# Designing a minibinder for a 2Fe-2S ferredoxin

The target is a 2Fe-2S ferredoxin from Micrococcales.

Target sequence: MPTVRFTTPQGDVKEIGASDGENLMKIAVQNGLPGIEGECGGEMNCATCHVYITEPWKSRMRSASVDENDLLEFDDKVCADSRLGCQVKVTAALDGMDVAIP

Starting binder: SRLLRMLLELRRMIEEAQREPDPERRFQAFKRAHKRYEDTHREVNRQPERVTPEERRLFEEAGPAFWIYRRAHRAARQ

All structures and binding outcomes here are computed predictions, and none comes from an experiment.

## Around the target's Asn45 loop

The binder's Phe66 only grazes the target's Asn45 and Phe74. Does changing phenylalanine 66 to tryptophan reduce affinity?

Result: Yes, predicted affinity decreases, and no reliable bound structure emerges. The larger ring may not fit here. The starting design remains the parent sequence, the best so far, on which each round builds.

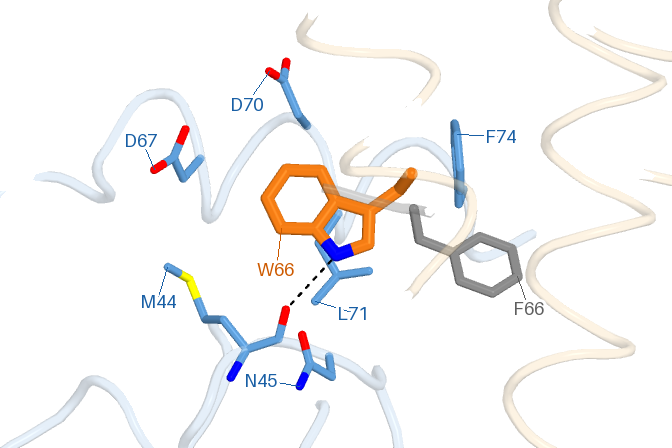
Phenylalanine 66 to tryptophan near the target's Asn45 and Phe74, with the old side chain gray, the new one orange and target residues blue. Throughout, dashed lines are the polar contacts of just the one model drawn; the text counts only contacts that most of the models share.

The binder's His41 lies against the target's Glu39 and Cys40, hydrogen bonding to the Glu39 backbone. Does histidine 41 to tyrosine at least match the parent sequence?

Result: No, it is predicted to fall short, with its placement uncertain. Tyrosine's extra length may be awkward in this sequence context.

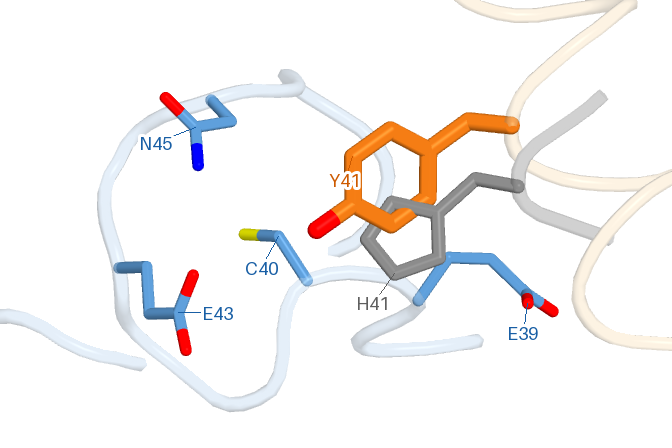
Histidine 41 to tyrosine beside the target's Glu39 and Cys40.

The next round changes lysine 31 to alanine, lysine 35 to glutamate, glutamate 38 to leucine and arginine 42 to valine. Both lysines touch the target's Phe74, Lys35 only faintly, and Lys31 forms a salt bridge with its Asp76. Glu38 meets the target's Cys46, Ala47 and Thr48, while Arg42 pairs with its Glu37. Improvement or regression?

Result: A predicted regression, without a dependable binding geometry. Removing positive charge opposite an acidic surface probably hurts, though no substitution is isolated.

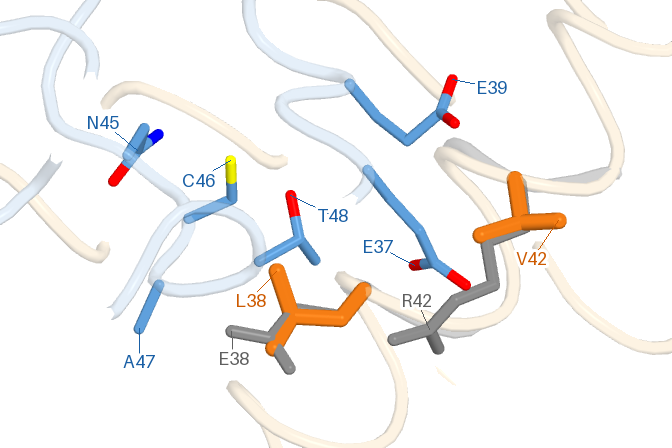
Glutamate 38 to leucine and arginine 42 to valine, overlaid on the parent's pose near the target's Glu37, Cys46 and Thr48.

## Across the binder's second and third helices

Now take histidine 41 to tyrosine again, with isoleucine 68 to threonine, arginine 70 to methionine and histidine 73 to arginine. Ile68 has no lasting target contact, and His73 just brushes the target's Glu73. Arg70 rests on the target's Asp70, Leu71 and Phe74 and hydrogen bonds to its Met44 backbone and Asn45. What happens to binding?

Result: Improvement, by prediction, and this becomes the parent sequence. Arg73 forms a salt bridge with the target's Glu73, Met70 keeps the packing without the hydrogen bonds, and Thr68 stays uninvolved. Tyr41 retains the backbone bond and lies on the target's Asn45, Cys46 and Thr48. The binder's Phe30 and Trp67 gain contacts, while hydrogen bonds from its His34, Glu38 and Gly63 disappear. Since Tyr41 alone fares worse, its companions presumably supply or enable the gain.

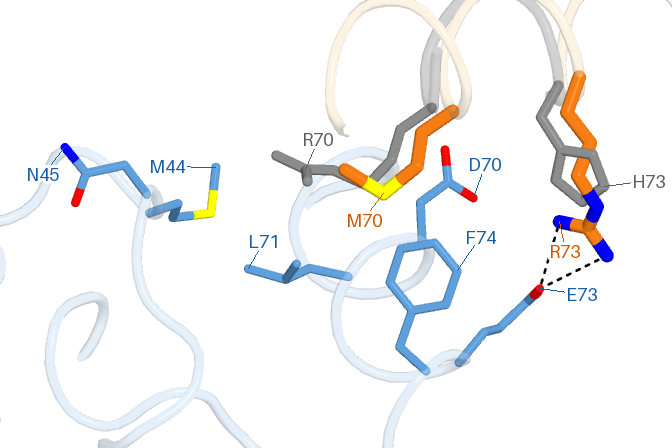
Arginine 70 to methionine and histidine 73 to arginine near the target's Leu71, Glu73 and Phe74.

Consider lysine 31 to arginine, lysine 35 to arginine, tyrosine 41 to aspartate and arginine 77 to methionine. Both lysines now pair with the target's Asp76, Tyr41 covers its loop, and Arg77 pairs with its Glu73. Could these cost the binder some grip?

Result: Yes, the predicted grip loosens sharply, leaving no trustworthy complex. Likely contributors are an acid placed near the target's Glu39 and the loss of Arg77's charge.

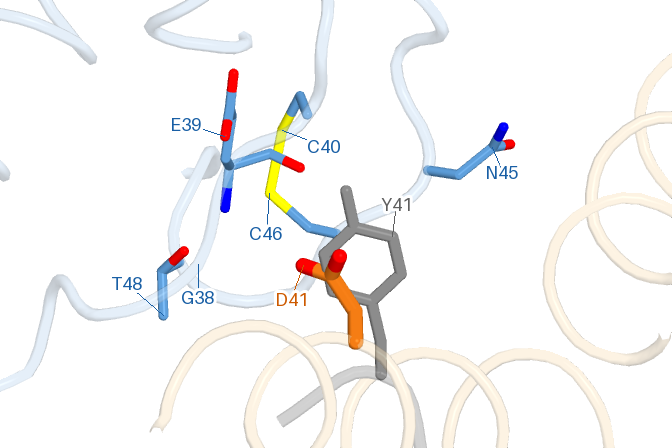
Tyrosine 41 to aspartate near the target's Glu39, Cys40 and Asn45.

Next come phenylalanine 27 to arginine, phenylalanine 30 to glutamate, arginine 73 to lysine and arginine 74 to tyrosine. Both rings contact the target's Phe74. Arg73 pairs with the target's Glu73, and Arg74 with its Asp67 and Asp70. Does the target get a stronger partner?

Result: No, a far weaker one is predicted, and its position is unresolved. Charged side chains probably make poor cover for the target's Phe74, and tyrosine cannot form salt bridges.

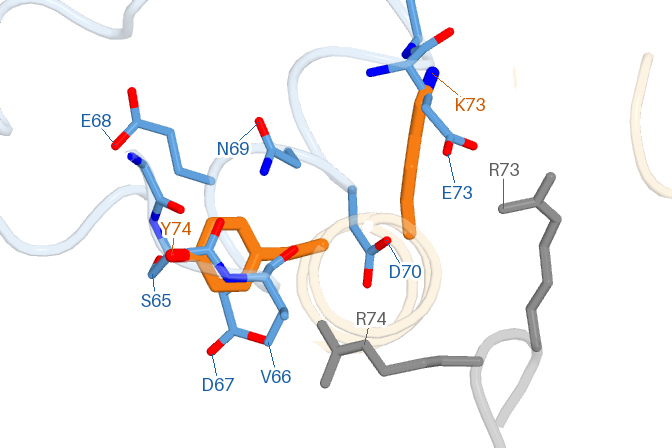
Arginine 74 to tyrosine and arginine 73 to lysine, overlaid on the parent's pose near the target's Asp67, Asp70 and Glu73.

## The target's Asn45 and acidic patches

The binder's Gly63 currently makes no steady contact with the target. Does glycine 63 to glutamate reduce affinity?

Result: No, predicted affinity increases, and Glu63 is carried forward. It rests against the target's Asn45 and hydrogen bonds to it, while the binder's Arg74 gains packing on the target's Asp70. A carboxylate suits an asparagine amide, and replacing glycine may also steady the helix.

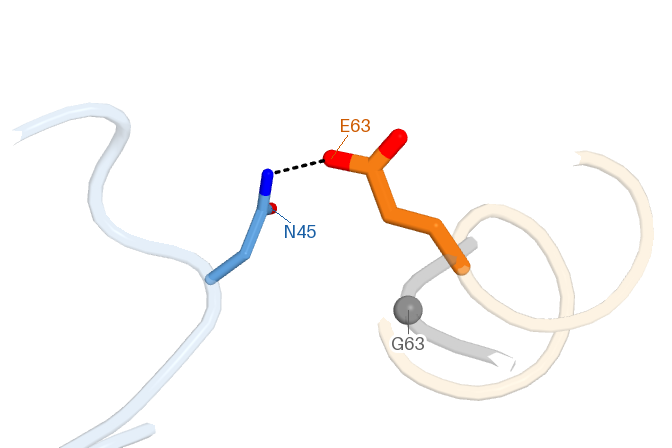
Glycine 63 to glutamate beside the target's Asn45.

Take lysine 31 to isoleucine, glutamate 38 to arginine, tyrosine 41 to lysine and arginine 74 to glutamate. Lys31 and Arg74 hold their aspartate partners. In this parent, Glu38 touches the target's Cys46 and again bonds to its Ala47 backbone, while Tyr41 lies on its Glu39 and Cys40 and bonds to its Glu43. Is this variant at least as good?

Result: No, it is predicted to fall far short, with no credible docking. Glu74 would face the target's Asp67 and Asp70, so repulsion is one plausible cause.

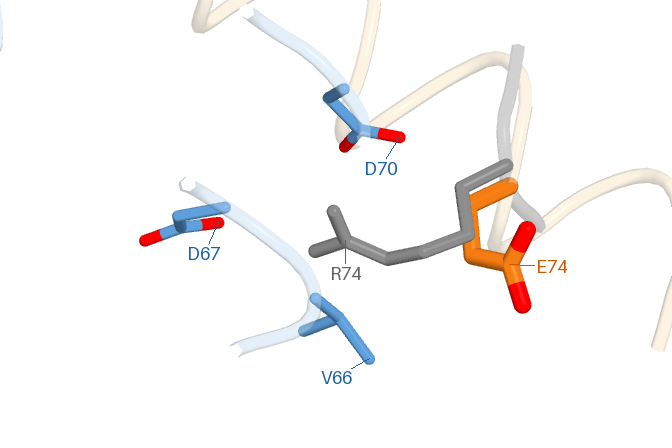
Arginine 74 to glutamate, overlaid on the parent's pose near the target's Val66, Asp67 and Asp70.

This round changes tyrosine 41 to arginine, threonine 68 to isoleucine, methionine 70 to arginine and alanine 72 to arginine. Tyr41 sits as just described, Met70 rests on the target's Asp70, Leu71 and Phe74, and the other two lack steady contacts. A step forward or back?

Result: A large predicted step back. Arg41 and Arg70 keep the packing, but the bond to the target's Glu43 goes, as does packing by the binder's Trp67 and Arg74 on the target's aspartates. Ile68 and Arg72 stay uninvolved. These modest changes do not explain so large a drop.

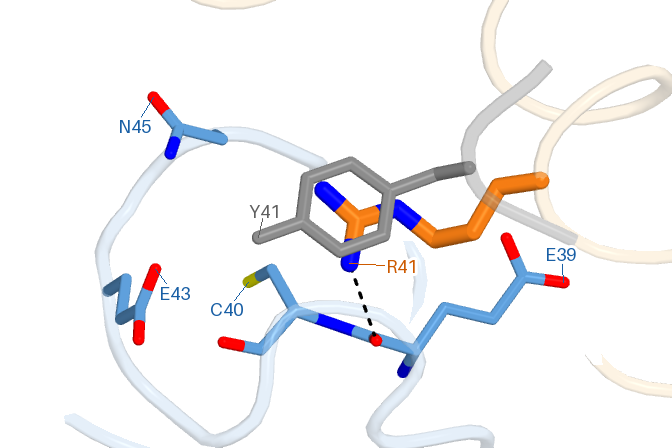
Tyrosine 41 to arginine near the target's Glu39, Cys40 and Glu43.

The binder's Lys31 touches the target's Phe74 and Asp76, and Glu63 bonds to its Asn45. What verdict describes the effect of lysine 31 to leucine with glutamate 63 to arginine?

Result: Decline, predicted to be steep, with no well-defined complex. Leucine cannot pair with an aspartate, and arginine cannot accept a side-chain hydrogen bond as glutamate does. Either could matter.

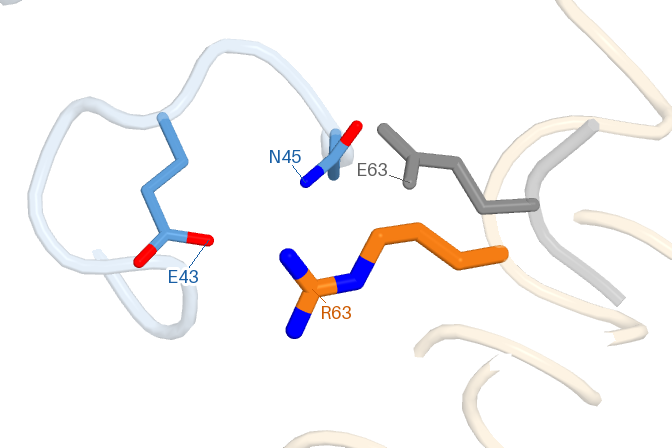
Glutamate 63 to arginine, overlaid on the parent's pose near the target's Glu43 and Asn45.

The binder's Arg74 lies on the target's Val66 and bridges its Asp67 and Asp70. Could arginine 74 to tyrosine, on its own, loosen the grip?

Result: Yes, the modelled grip loosens greatly, and no convincing bound structure remains. This isolates the position, and suggests that the aspartates need a positive partner.

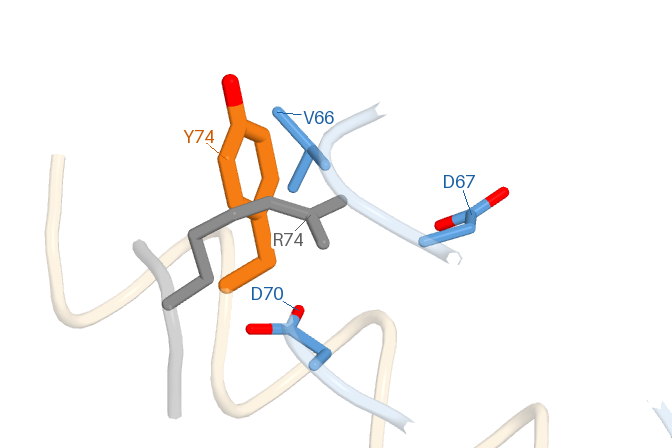
Arginine 74 to tyrosine near the target's Val66, Asp67 and Asp70.

Now try phenylalanine 27 to leucine, lysine 31 to methionine, arginine 73 to threonine and arginine 77 to lysine. Phe27 contacts the target's Glu73 and Phe74, Lys31 pairs with its Asp76, and both arginines pair with its Glu73. Is this a stronger partner?

Result: No, a much weaker one by prediction, with its orientation in doubt. Lost charges and a lost aromatic ring may all contribute.

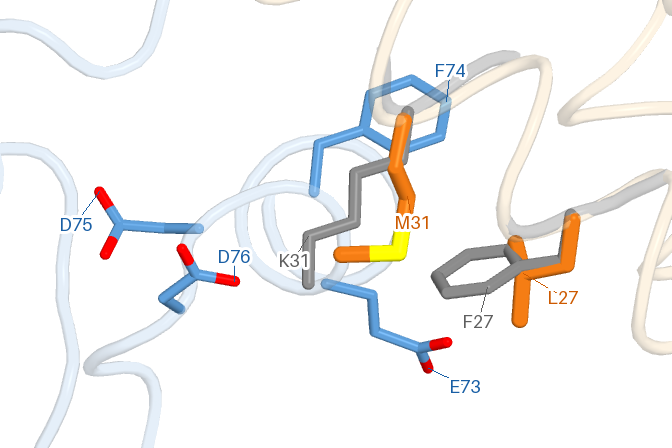
Lysine 31 to methionine and phenylalanine 27 to leucine, overlaid on the parent's pose near the target's Glu73, Phe74 and Asp76.

## The target's cysteine-bearing loop

The binder's Tyr41 contacts the target's Glu39, Cys40 and Glu43, and Met70 its Asp70, Leu71 and Phe74. Does tyrosine 41 to leucine with methionine 70 to arginine reduce affinity?

Result: No, predicted affinity holds about steady, and the parent sequence is kept. Leu41 lies on the target's Glu39, Cys40 and Cys46, while Arg70 keeps the packing and bonds to its Met44 backbone. Small gains and losses elsewhere may cancel, including the binder's Glu63 nearing the like-charged target Glu43. Arg70 alone therefore seems unlikely to explain the earlier drop.

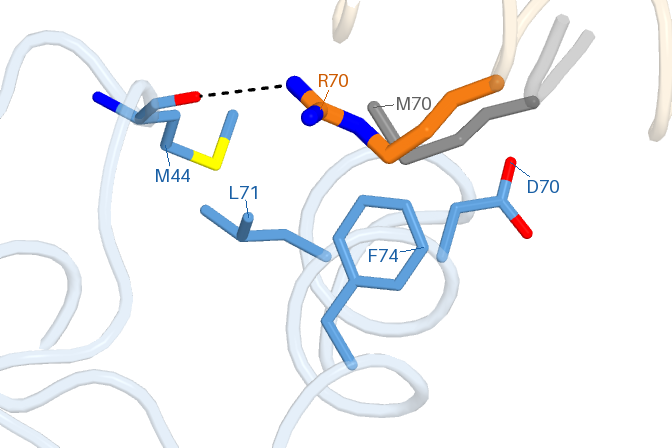
Methionine 70 to arginine near the target's Met44, Asp70, Leu71 and Phe74.

The binder's Glu38 touches the target's Cys46 and bonds to its Ala47 backbone. Does glutamate 38 to tyrosine meet the parent's standard?

Result: No, it is predicted to fall short. Tyr38 rests on the target's Cys46 and Thr48 but loses the hydrogen bond, and its bulk may suit this loop poorly.

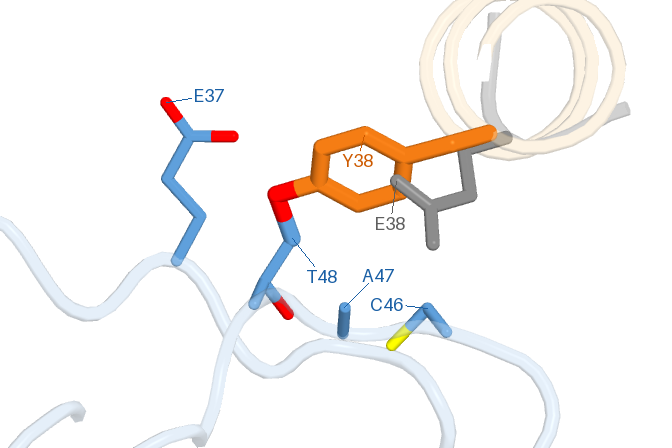
Glutamate 38 to tyrosine near the target's Cys46, Ala47 and Thr48.

Consider tyrosine 41 to tryptophan, arginine 42 to glutamine, glutamate 63 to methionine and phenylalanine 66 to arginine. Tyr41 bonds to the target's Glu43, Arg42 pairs with its Glu37, Glu63 bonds to its Asn45, and Phe66 skims its Phe74. Improvement or regression?

Result: A large predicted regression, with no reliable placement. Lost polar contacts and added bulk are both plausible causes.

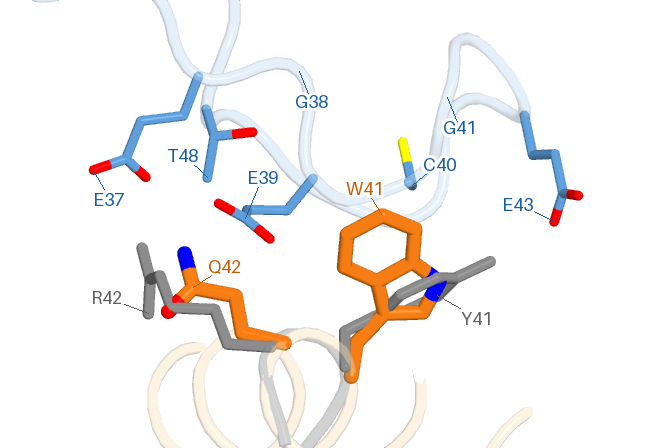
Tyrosine 41 to tryptophan and arginine 42 to glutamine, overlaid on the parent's pose near the target's Glu37, Glu39 and Cys40.

The binder's Lys35 pairs with the target's Asp76, and Glu38 contacts its Cys46 and Ala47. What follows from lysine 35 to histidine with glutamate 38 to proline?

Result: Improvement, as computed, and both are kept. His35 bonds to the backbone of the target's Phe74, and Pro38 nestles against its Glu39, Cys46 and Thr48. The binder's Tyr41 and Trp67 gain hydrogen bonds to the target's Asn45, and Arg42 switches its salt bridge from the target's Glu37 to Glu39. Proline often disrupts helices, but its compact ring may allow a closer fit here. Neither substitution can claim sole credit.

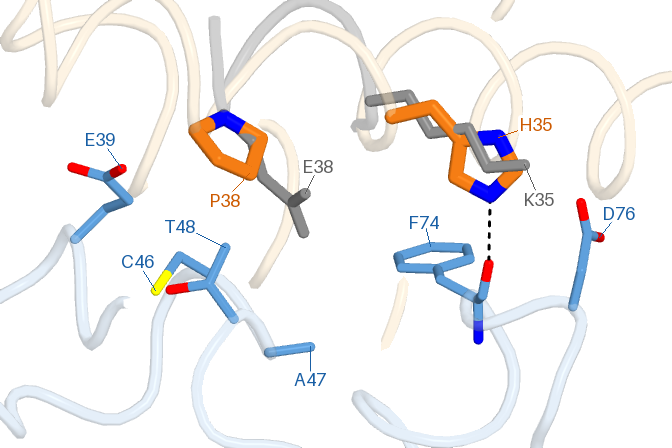
Glutamate 38 to proline and lysine 35 to histidine near the target's Cys46, Thr48 and Phe74.

## The whole interface

This variant is the best overall, predicted to bind far better than the start through a confidently modelled interface.

Final binder: SRLLRMLLELRRMIEEAQREPDPERRFQAFKRAHHRYPDTYREVNRQPERVTPEERRLFEEAEPAFWTYMRARRAARQ

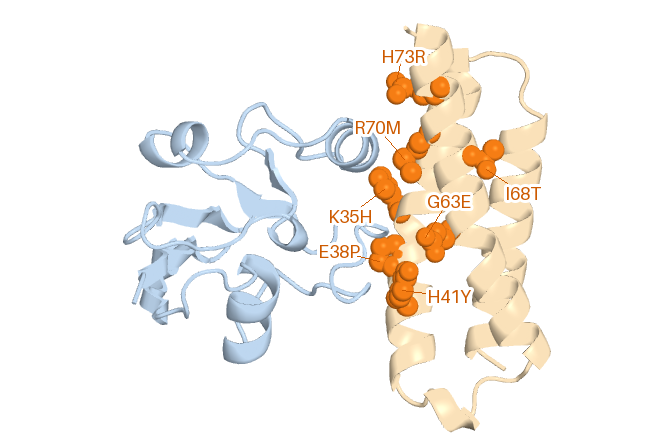
The final complex, with the target pale blue, the binder pale orange and side chains that differ from the start as orange spheres.

The predictions favor positive binder side chains opposite the target's acids: Arg74 for Asp67 and Asp70, Arg71 for Asp67, Arg73 and Arg77 for Glu73, Lys31 for Asp76, and Arg42 for Glu39. Among these, only Arg74 is tested alone. They also favor surrounding the target's Phe74 with the binder's Phe27, Phe30, His34, Tyr69 and Met70, and offering the target's Asn45 hydrogen-bond partners, particularly Glu63.

Against the target's cysteine-bearing loop, the favored binder has compact Pro38, tested only alongside His35, and an uncharged, moderately sized residue at 41, where tyrosine's value depends on context. The predictions discourage tyrosine at binder positions 38 and 74 and tryptophan at 66. Less directly, since these changes come in groups, they also discourage charge at 41 and removing the positive charge at 31.